The target was a BolA family protein from Alteromonadaceae. Its binding site combined a largely hydrophobic helical surface with an adjoining loop and strand.

Target sequence: MSINQTIQDMIINEITDAQVTVNNVGNGHFSLVVTAQAFVGKNMLAKHKLVLSAIAPLMTGPSAPVHAIDNLKTMLPTP

Starting nanobody sequence: QVQLQESGGGLVQPGGSLRLSCAASGTTISDSDLGWYRQAPGKERELVASIYVIDIKAYAESVEGRFTISRDNVKNTLYLQMNSLKPEDTAMYYCRDFFSDSWGQGTQVTVSS

The two are predicted to dock like this:
């Protein structure tokens, strides 16, 4: 399973309806776009925290496969 | 007690650059989630960039690609590098420590020809 797929799966495990786009920019750096109905009614910080909690295990520790997220976008689904 | 002090604002022409600084005391910046907000006259304060303890950065769509948030853990200082400035970026800019819910006093950025 690729690291991109692992990131997607961990987010969807916590945010069941999420659609996740992962861009691997190299050297353990990624950019993410997460679209989810769970974000409705939440401010930007609250939306970020949902994603942070899902991927934190991949980013903690010196051997973590994800070193940085250079840009996290959190989006509402289109009607 | 957390104290935040912004600096680096000013008057700049469109297309110009500024670097804002937020010096922190009473907290360790490397252990906190932080953000830059801005408030233009008549508008609500909006989050424009954030940086988290786990190395995640996020930006409002209106500043993406032009602004970069960063921190210097030795100087205990948060930065916002603002490039390709537009008149729409004119606002009072504030740093915020999300853990203590502390704000600085703000620094004015004015982009005008």
């Amino acid at each position: 399973m690729s690291i991109n797929q692992t990131i997607q799966d961990m987010i969807i495990n916590e945010i069941t309806d999420a659609q996740v786009t992962v861009n691997n920019v190299g050297n353990g750096h990624f950019s993410l776009v997460v679209t989810a109905q769970a974000f409705v009614g939440k401010n930007m910080l609250a939306k970020h925290k949902l994603v942070l909690s899902a991927i934190a295990p991949l980013m903690t520790g010196p051997s973590a496969p994800v070193h940085a997220i250079d840009n996290l976008k959190t989006m509402l689904p289109t009607p | 007690q957390v104290q935040l002090q912004e600096s680096g604002g000013g008057l700049v022409q469109p297309g110009g650059s500024l670097r804002l600084s937020c010096a922190a005391s009473g907290t360790t910046i490397s252990d906190s989630d932080l953000g830059w907000y801005r408030q233009a006259p008549g508008k609500e304060r909006e989050l424009v960039a954030s940086i988290y303890v786990i190395d995640i950065k996020a930006y409002a769509e209106s500043v993406e690609g032009r602004f970069t948030i960063s921190r210097d853990n030795v100087k205990n200082t948060l930065y916002l590098q603002m490039n390709s400035l537009k008149p729409e970026d004119t606002a009072m800019y504030y740093c915020r420590d999300f853990f203590s819910d502390s704000w600085g006093q703000g620094t004015q950025v004015t982009v005008s020809s």

All structures and binding effects described here were computed, not measured. Residues are numbered sequentially along each chain, without an antibody numbering scheme.

The nanobody bound mainly through its CDR2 region in the starting model, resting side chains on the target's helical surface and pairing its backbone with target Ile69 and Leu72. Each variant added nanobody mutations to the incumbent, the best design so far.

The first variant changed lysine 57 to arginine and phenylalanine 98 to aspartate. Lys57 made the backbone hydrogen bonds to target Ile69 and Leu72, while Phe98, in CDR3, lay against target Leu45. Predicted affinity decreased sharply, and no reliable binding pose emerged. Placing a charge against leucine may have been costly.

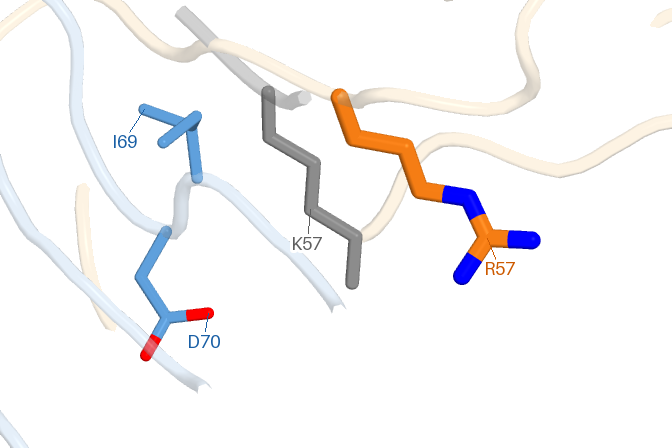
Lysine 57 to arginine near target Ile69 and Asp70, with the old side chain gray, the new one orange and target residues blue. Here and below, any dashes link polar atoms that lie close in one sampled model; the text goes by what most predictions agree on, which may be fewer bonds.

Next came tyrosine 52 to leucine and tyrosine 59 to histidine, both in CDR2. Tyr52 contacted target Leu45, His48 and Leu52 and hydrogen-bonded to His48; Tyr59 only grazed target Met44 and Asp70 through Leu72. The pair probably left the nanobody binding far less tightly. The complex could not be modelled confidently, perhaps because leucine lacks tyrosine's ring and hydroxyl.

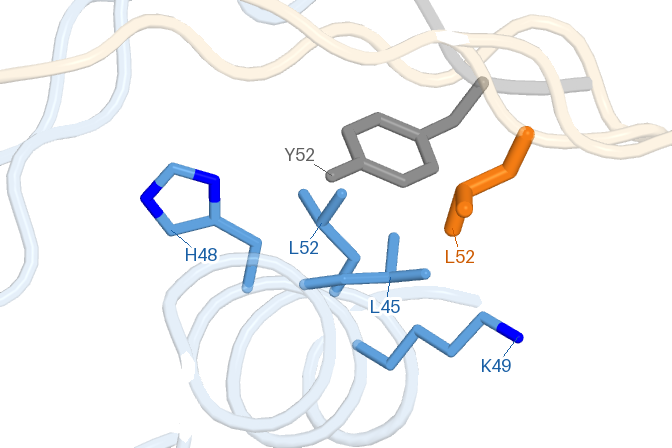
Tyrosine 52 to leucine beside target Leu45, His48, Lys49 and Leu52.

Another variant changed the same closely packed tyrosine 52 to asparagine and the peripheral tyrosine 59 to glutamine. It performed far worse than the incumbent in the model, without a dependable pose. Asparagine can hydrogen-bond, but was probably too short to stand in for the ring.

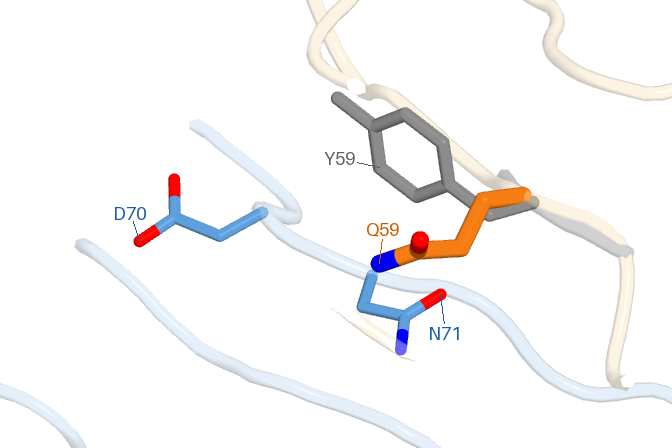
Tyrosine 59 to glutamine, laid onto the earlier pose, near target Asp70 and Asn71.

Isoleucine 54 to serine was paired with isoleucine 56 to leucine, also in CDR2. Ile54 touched target Leu52 and Ala56, and Ile56 sat among target Leu52, Ile55, Met59, Ile69 and Leu72. In silico, affinity fell steeply and the pose became uncertain. Serine offers little hydrophobic surface, and leucine, branching farther from the backbone, may have fitted that pocket poorly.

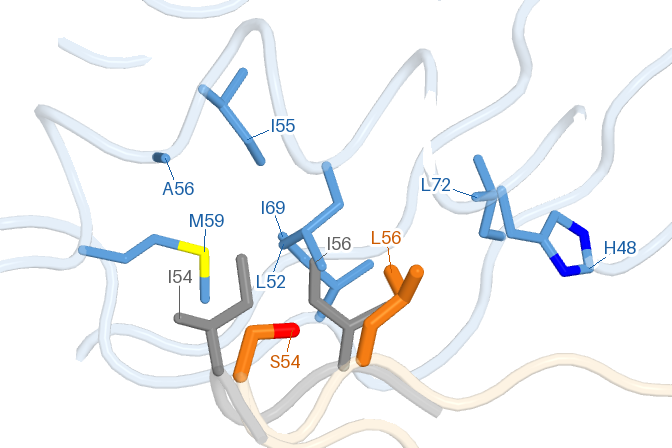
Isoleucine 54 to serine and isoleucine 56 to leucine among target Leu52, Ala56, Met59 and Ile69.

At those same hydrophobic contacts, a variant changed isoleucine 54 to phenylalanine and isoleucine 56 to valine. The calculations suggested better binding, and it became the incumbent. Phe54 lay against target Met59, and Val56 kept the pocket contacts except target Ile55. Nanobody Tyr52 and Glu64 gained packing against target Lys49 and Lys73, respectively, while framework Leu47 left target Met44. Valine may have suited the pocket by keeping isoleucine's branching with less bulk.

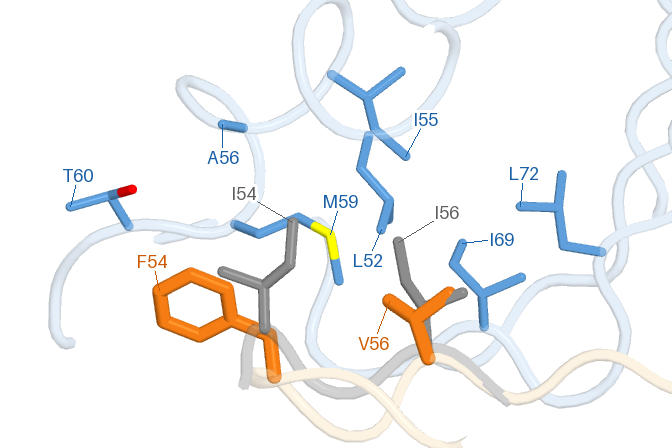
Isoleucine 54 to phenylalanine and isoleucine 56 to valine among target Leu52, Met59, Ile69 and Leu72.

Serine 50 to arginine came with phenylalanine 54 to aspartate. Ser50, in CDR2, had brushed target His48, and Phe54 had covered target Met59. Computed affinity decreased greatly, with no convincing pose. Arginine may have crowded the interface, while aspartate is a poor partner for methionine.

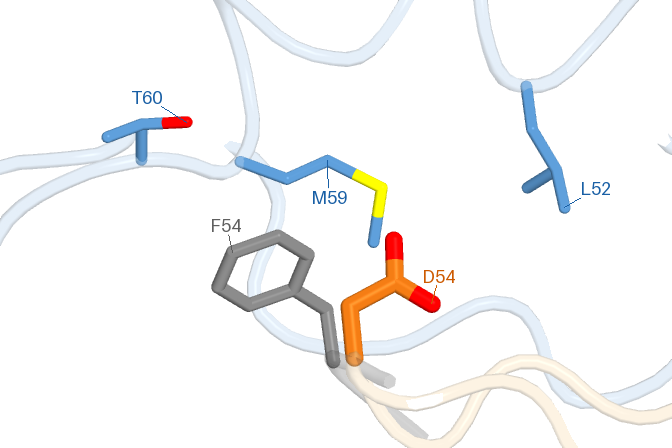
Phenylalanine 54 to aspartate, laid onto the earlier pose, near target Leu52, Met59 and Thr60.

Tyrosine 52 to alanine and aspartate 55 to serine followed. Tyr52 had spanned the helix around target His48, and Asp55 shared a backbone hydrogen bond with target Ile69. The nanobody was predicted to bind much less tightly and could not be placed reliably. Losing the ring seemed the likelier cause, since serine can still make backbone bonds.

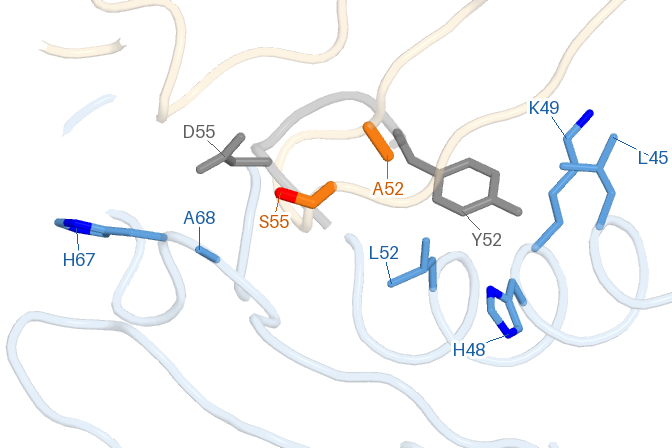
Tyrosine 52 to alanine and aspartate 55 to serine near target His48, Leu52, His67 and Ala68.

Valine 56 to isoleucine altered the pocket residue, and lysine 57 to arginine its backbone-paired neighbour. This form performed worse than the incumbent in the prediction. Both positions kept their contacts, while nanobody Leu47 regained target Met44 and Tyr52 lost target Lys49. These shifts did not clearly explain the decline.

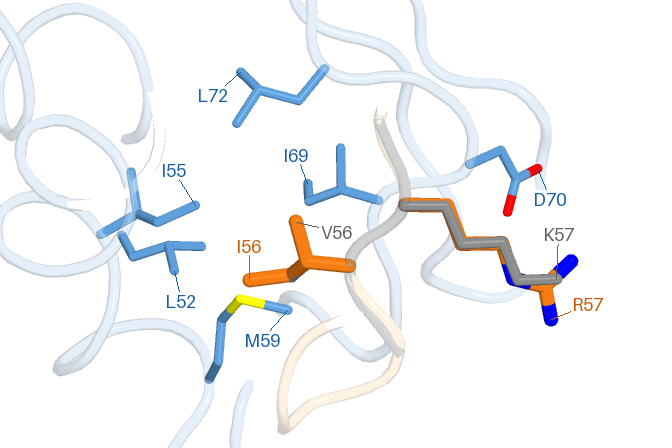
Valine 56 to isoleucine and lysine 57 to arginine near target Leu52, Met59, Ile69 and Leu72.

Phenylalanine 54 to leucine and phenylalanine 98 to tyrosine replaced the rings against target Met59 and Leu45. In silico, affinity was about the same, so the incumbent stayed. Leu54 touched target Ala56 and Met59, and Tyr98 retained target Leu45. Nanobody Leu47 regained target Met44, while Glu64 lost its packing against target Lys73. Both mutated positions apparently tolerated other bulky, uncharged residues.

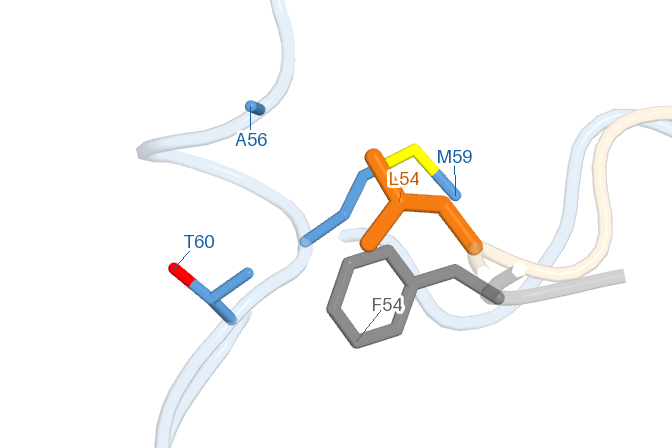
Phenylalanine 54 to leucine beside target Ala56, Met59 and Thr60.

Lysine 57 to glutamine accompanied alanine 58 to glutamate. Beside the backbone-paired Lys57, Ala58 was tucked against target His48 and Leu72. The calculations suggested far poorer binding and gave no trustworthy pose. A space suited to a methyl group probably could not accept a longer, charged side chain.

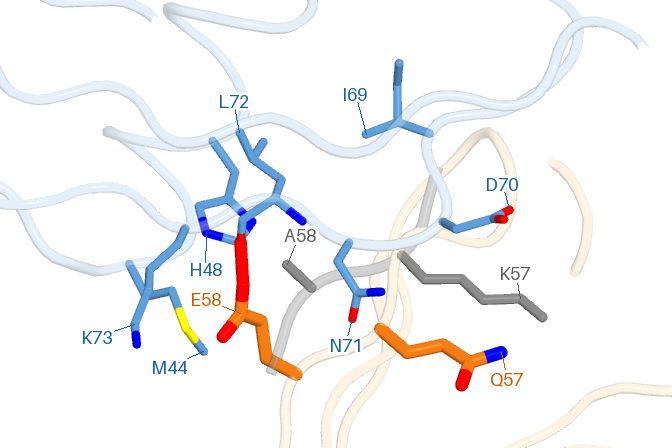
Lysine 57 to glutamine and alanine 58 to glutamate near target His48, Asp70 and Leu72.

Tyrosine 52 to asparagine was then combined with phenylalanine 99 to tyrosine. Tyr52 hydrogen-bonded to target His48, whereas Phe99, in CDR3, had no steady contact. Predicted affinity dropped sharply and the pose was unresolved, again pointing toward a need for Tyr52.

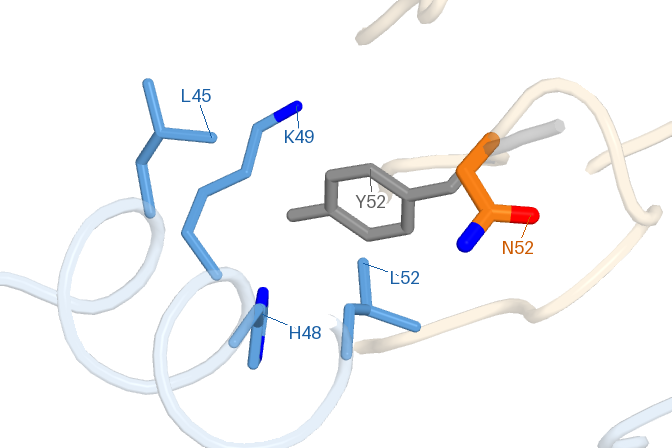
Tyrosine 52 to asparagine, laid onto the earlier pose, beside target Leu45, His48, Lys49 and Leu52.

The next variant changed serine 32 to threonine and aspartate 55 to asparagine. Ser32, in CDR1, made no lasting contact; Asp55 bonded through its backbone to target Ile69. The pair probably left the nanobody binding more tightly, and both mutations were carried forward. Asn55 kept that bond and added packing against target Ala68, nanobody Leu47 regained target Met44, and Thr32 still had no steady partner. Removing a negative charge near target Asp70 may have helped, though neither mutation was tested alone.

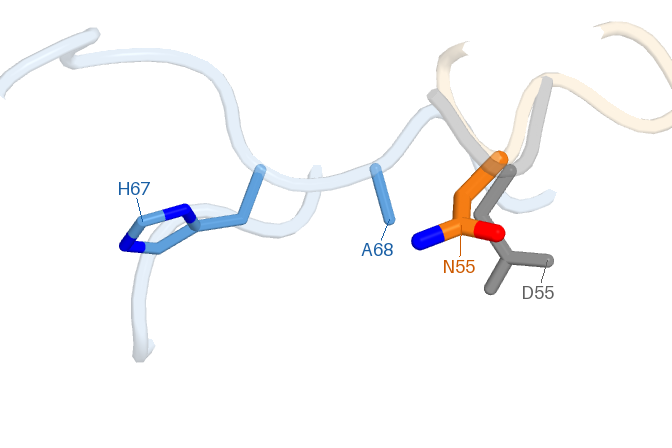
Aspartate 55 to asparagine beside target His67 and Ala68.

Tyrosine 52 to arginine and phenylalanine 54 to methionine replaced the rings against target His48 and Met59. This form was predicted to perform far worse than the incumbent, with no settled pose. Arginine's charge plausibly sat badly among the target's leucines and near its Lys49.

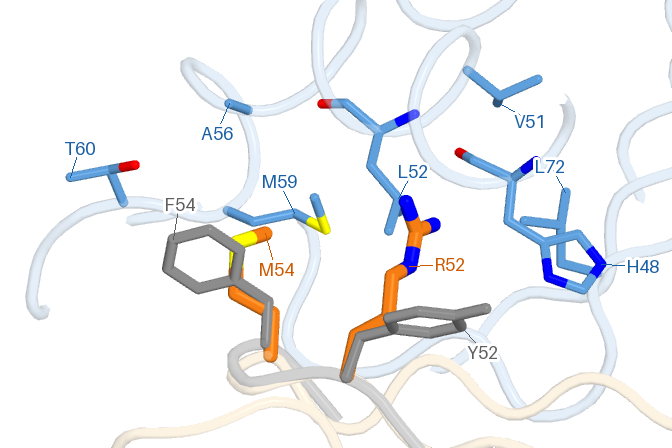
Tyrosine 52 to arginine and phenylalanine 54 to methionine, laid onto the earlier pose, near target His48, Leu52 and Met59.

Phenylalanine 54 to isoleucine and phenylalanine 98 to isoleucine revisited the contacts with target Met59 and Leu45. In silico, affinity rose, making this the incumbent. Ile54 returned to target Leu52 and Ala56, and Ile98 held target Leu45. Nanobody Asn55 gained a hydrogen bond to the backbone of target His67, while Tyr52 lost target Lys49. Compact side chains may have let CDR2 settle better against the target loop.

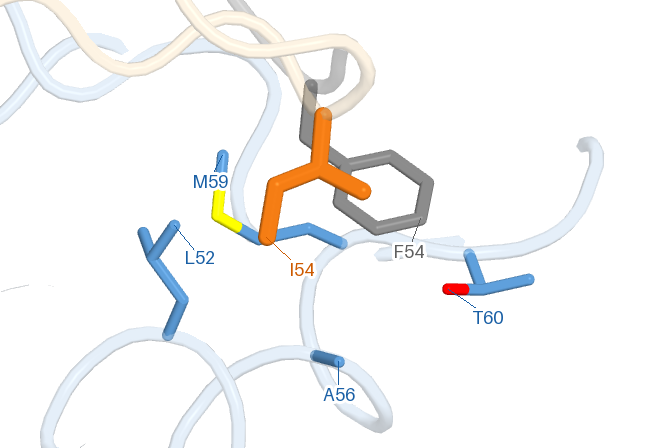
Phenylalanine 54 to isoleucine near target Leu52, Ala56 and Met59.

Isoleucine 54 to phenylalanine was next paired with valine 56 to lysine. Ile54 had touched target Leu52 and Ala56, and Val56 had occupied the hydrophobic pocket. Modelling suggested much poorer binding, without a credible pose. Since Phe54 had been acceptable earlier, burying lysine's charge was the likelier problem.

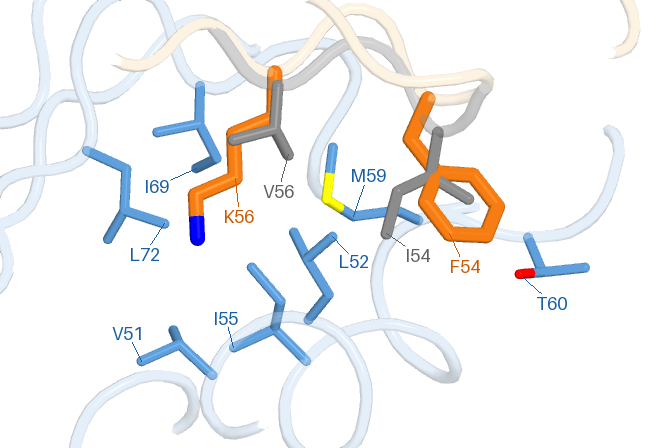
Isoleucine 54 to phenylalanine and valine 56 to lysine, laid onto the earlier pose, among target Leu52, Met59, Ile69 and Leu72.

Aspartate 33 to glutamine came with asparagine 55 to leucine. Asp33, in CDR1, formed a salt bridge with target Lys49, and Asn55 engaged target His67, Ala68 and Ile69. Computed affinity decreased greatly, and the pose was unreliable. Either change could have been responsible, since glutamine cannot form a salt bridge and leucine's side chain cannot hydrogen-bond.

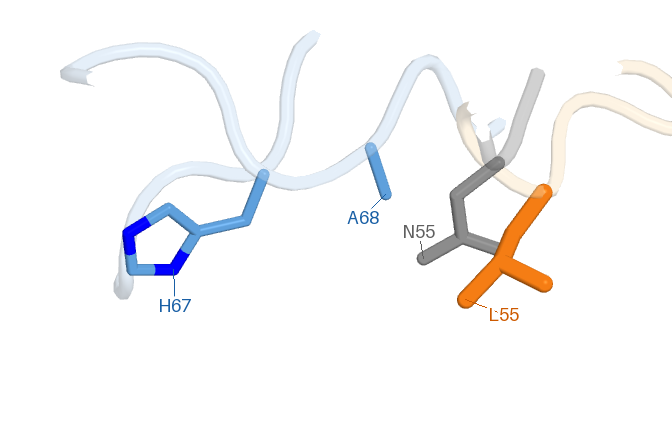
Asparagine 55 to leucine beside target His67 and Ala68.

Tyrosine 59 to glycine and isoleucine 98 to glutamate followed. Tyr59 had skimmed target Met44 and Asp70 through Leu72, and Ile98 had rested on target Leu45. The nanobody probably bound less tightly, according to the model. Gly59 lost target Asp70, Glu98 only grazed Leu45, and nanobody Glu64 lost its hydrogen bond to target Asn71 and salt bridge with target Lys73. Glutamate likely suited the leucine poorly, and glycine may have loosened the segment leading to Glu64.

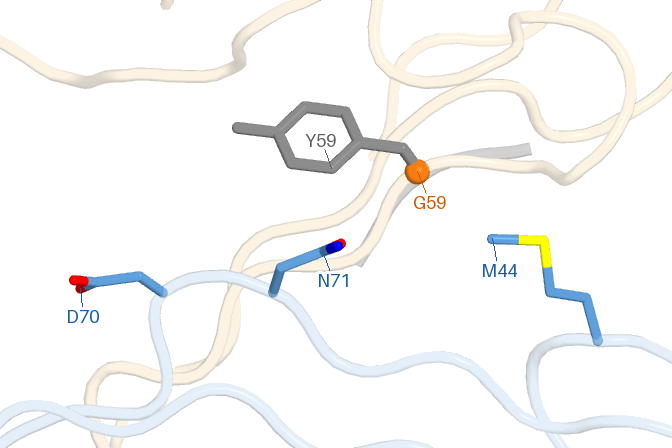
Tyrosine 59 to glycine near target Met44, Asp70 and Asn71.

Isoleucine 98 to leucine and phenylalanine 99 to serine changed the partner of target Leu45 and a residue now brushing target Lys49. Predicted performance was on a par with the incumbent, which was retained. Leu98 preserved the packing and Ser99 made no steady contact, suggesting that the ring at 99 was dispensable.

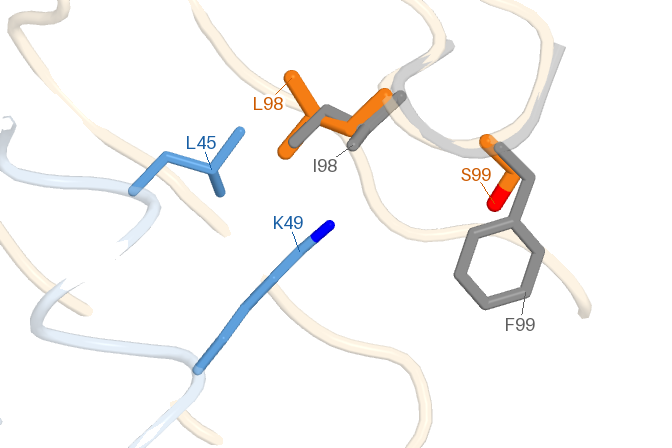
Isoleucine 98 to leucine and phenylalanine 99 to serine near target Leu45 and Lys49.

Tyrosine 52 to arginine and isoleucine 54 to leucine replaced two residues lying against target Leu52. In silico, affinity fell steeply, with no dependable pose. Leu54 had been tolerated before, so suspicion fell on Arg52.

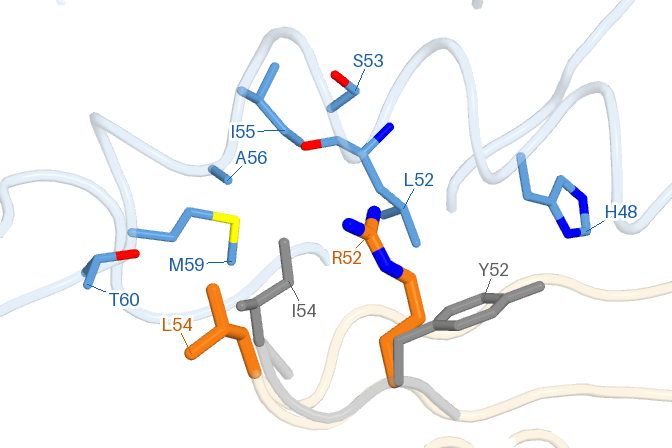
Tyrosine 52 to arginine and isoleucine 54 to leucine, laid onto the earlier pose, near target His48, Leu52 and Ala56.

The best design overall carried serine 32 to threonine, aspartate 55 to asparagine, isoleucine 56 to valine and phenylalanine 98 to isoleucine, with position 54 back at isoleucine. It was predicted to bind far better than the start, through a confidently modelled interface.

Final sequence: QVQLQESGGGLVQPGGSLRLSCAASGTTISDTDLGWYRQAPGKERELVASIYVINVKAYAESVEGRFTISRDNVKNTLYLQMNSLKPEDTAMYYCRDIFSDSWGQGTQVTVSS

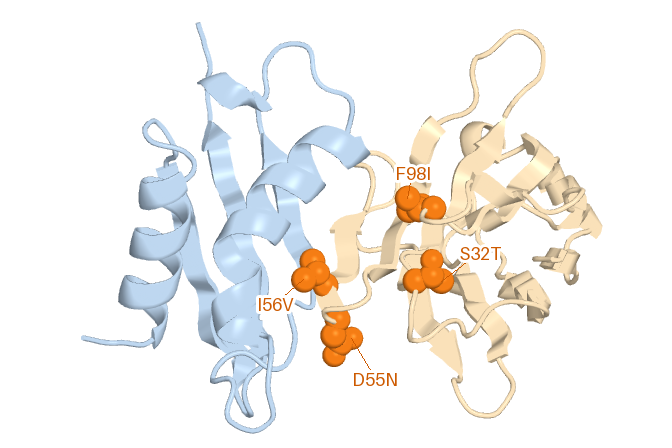
The whole final complex, with the target pale blue, the nanobody pale orange and side chains that differ from the start as orange spheres.

Because mutations came in pairs, preferences at single positions remained inferences. The predictions favored an interface centred on nanobody CDR2: tyrosine at 52 to pack against and hydrogen-bond to target His48, isoleucine, leucine or phenylalanine at 54, asparagine at 55 against the target loop, and valine at 56 in the hydrophobic pocket. They also favored keeping the backbone-paired Lys57 and the small Ala58. Around this core, the preferred binder covered target Leu45 with a hydrophobic residue at 98 and kept Asp33 and Glu64 opposite target Lys49 and Lys73. The predictions argued against replacing Tyr52, putting glycine at 59, or introducing charge at 50, 54, 56, 58 or 98.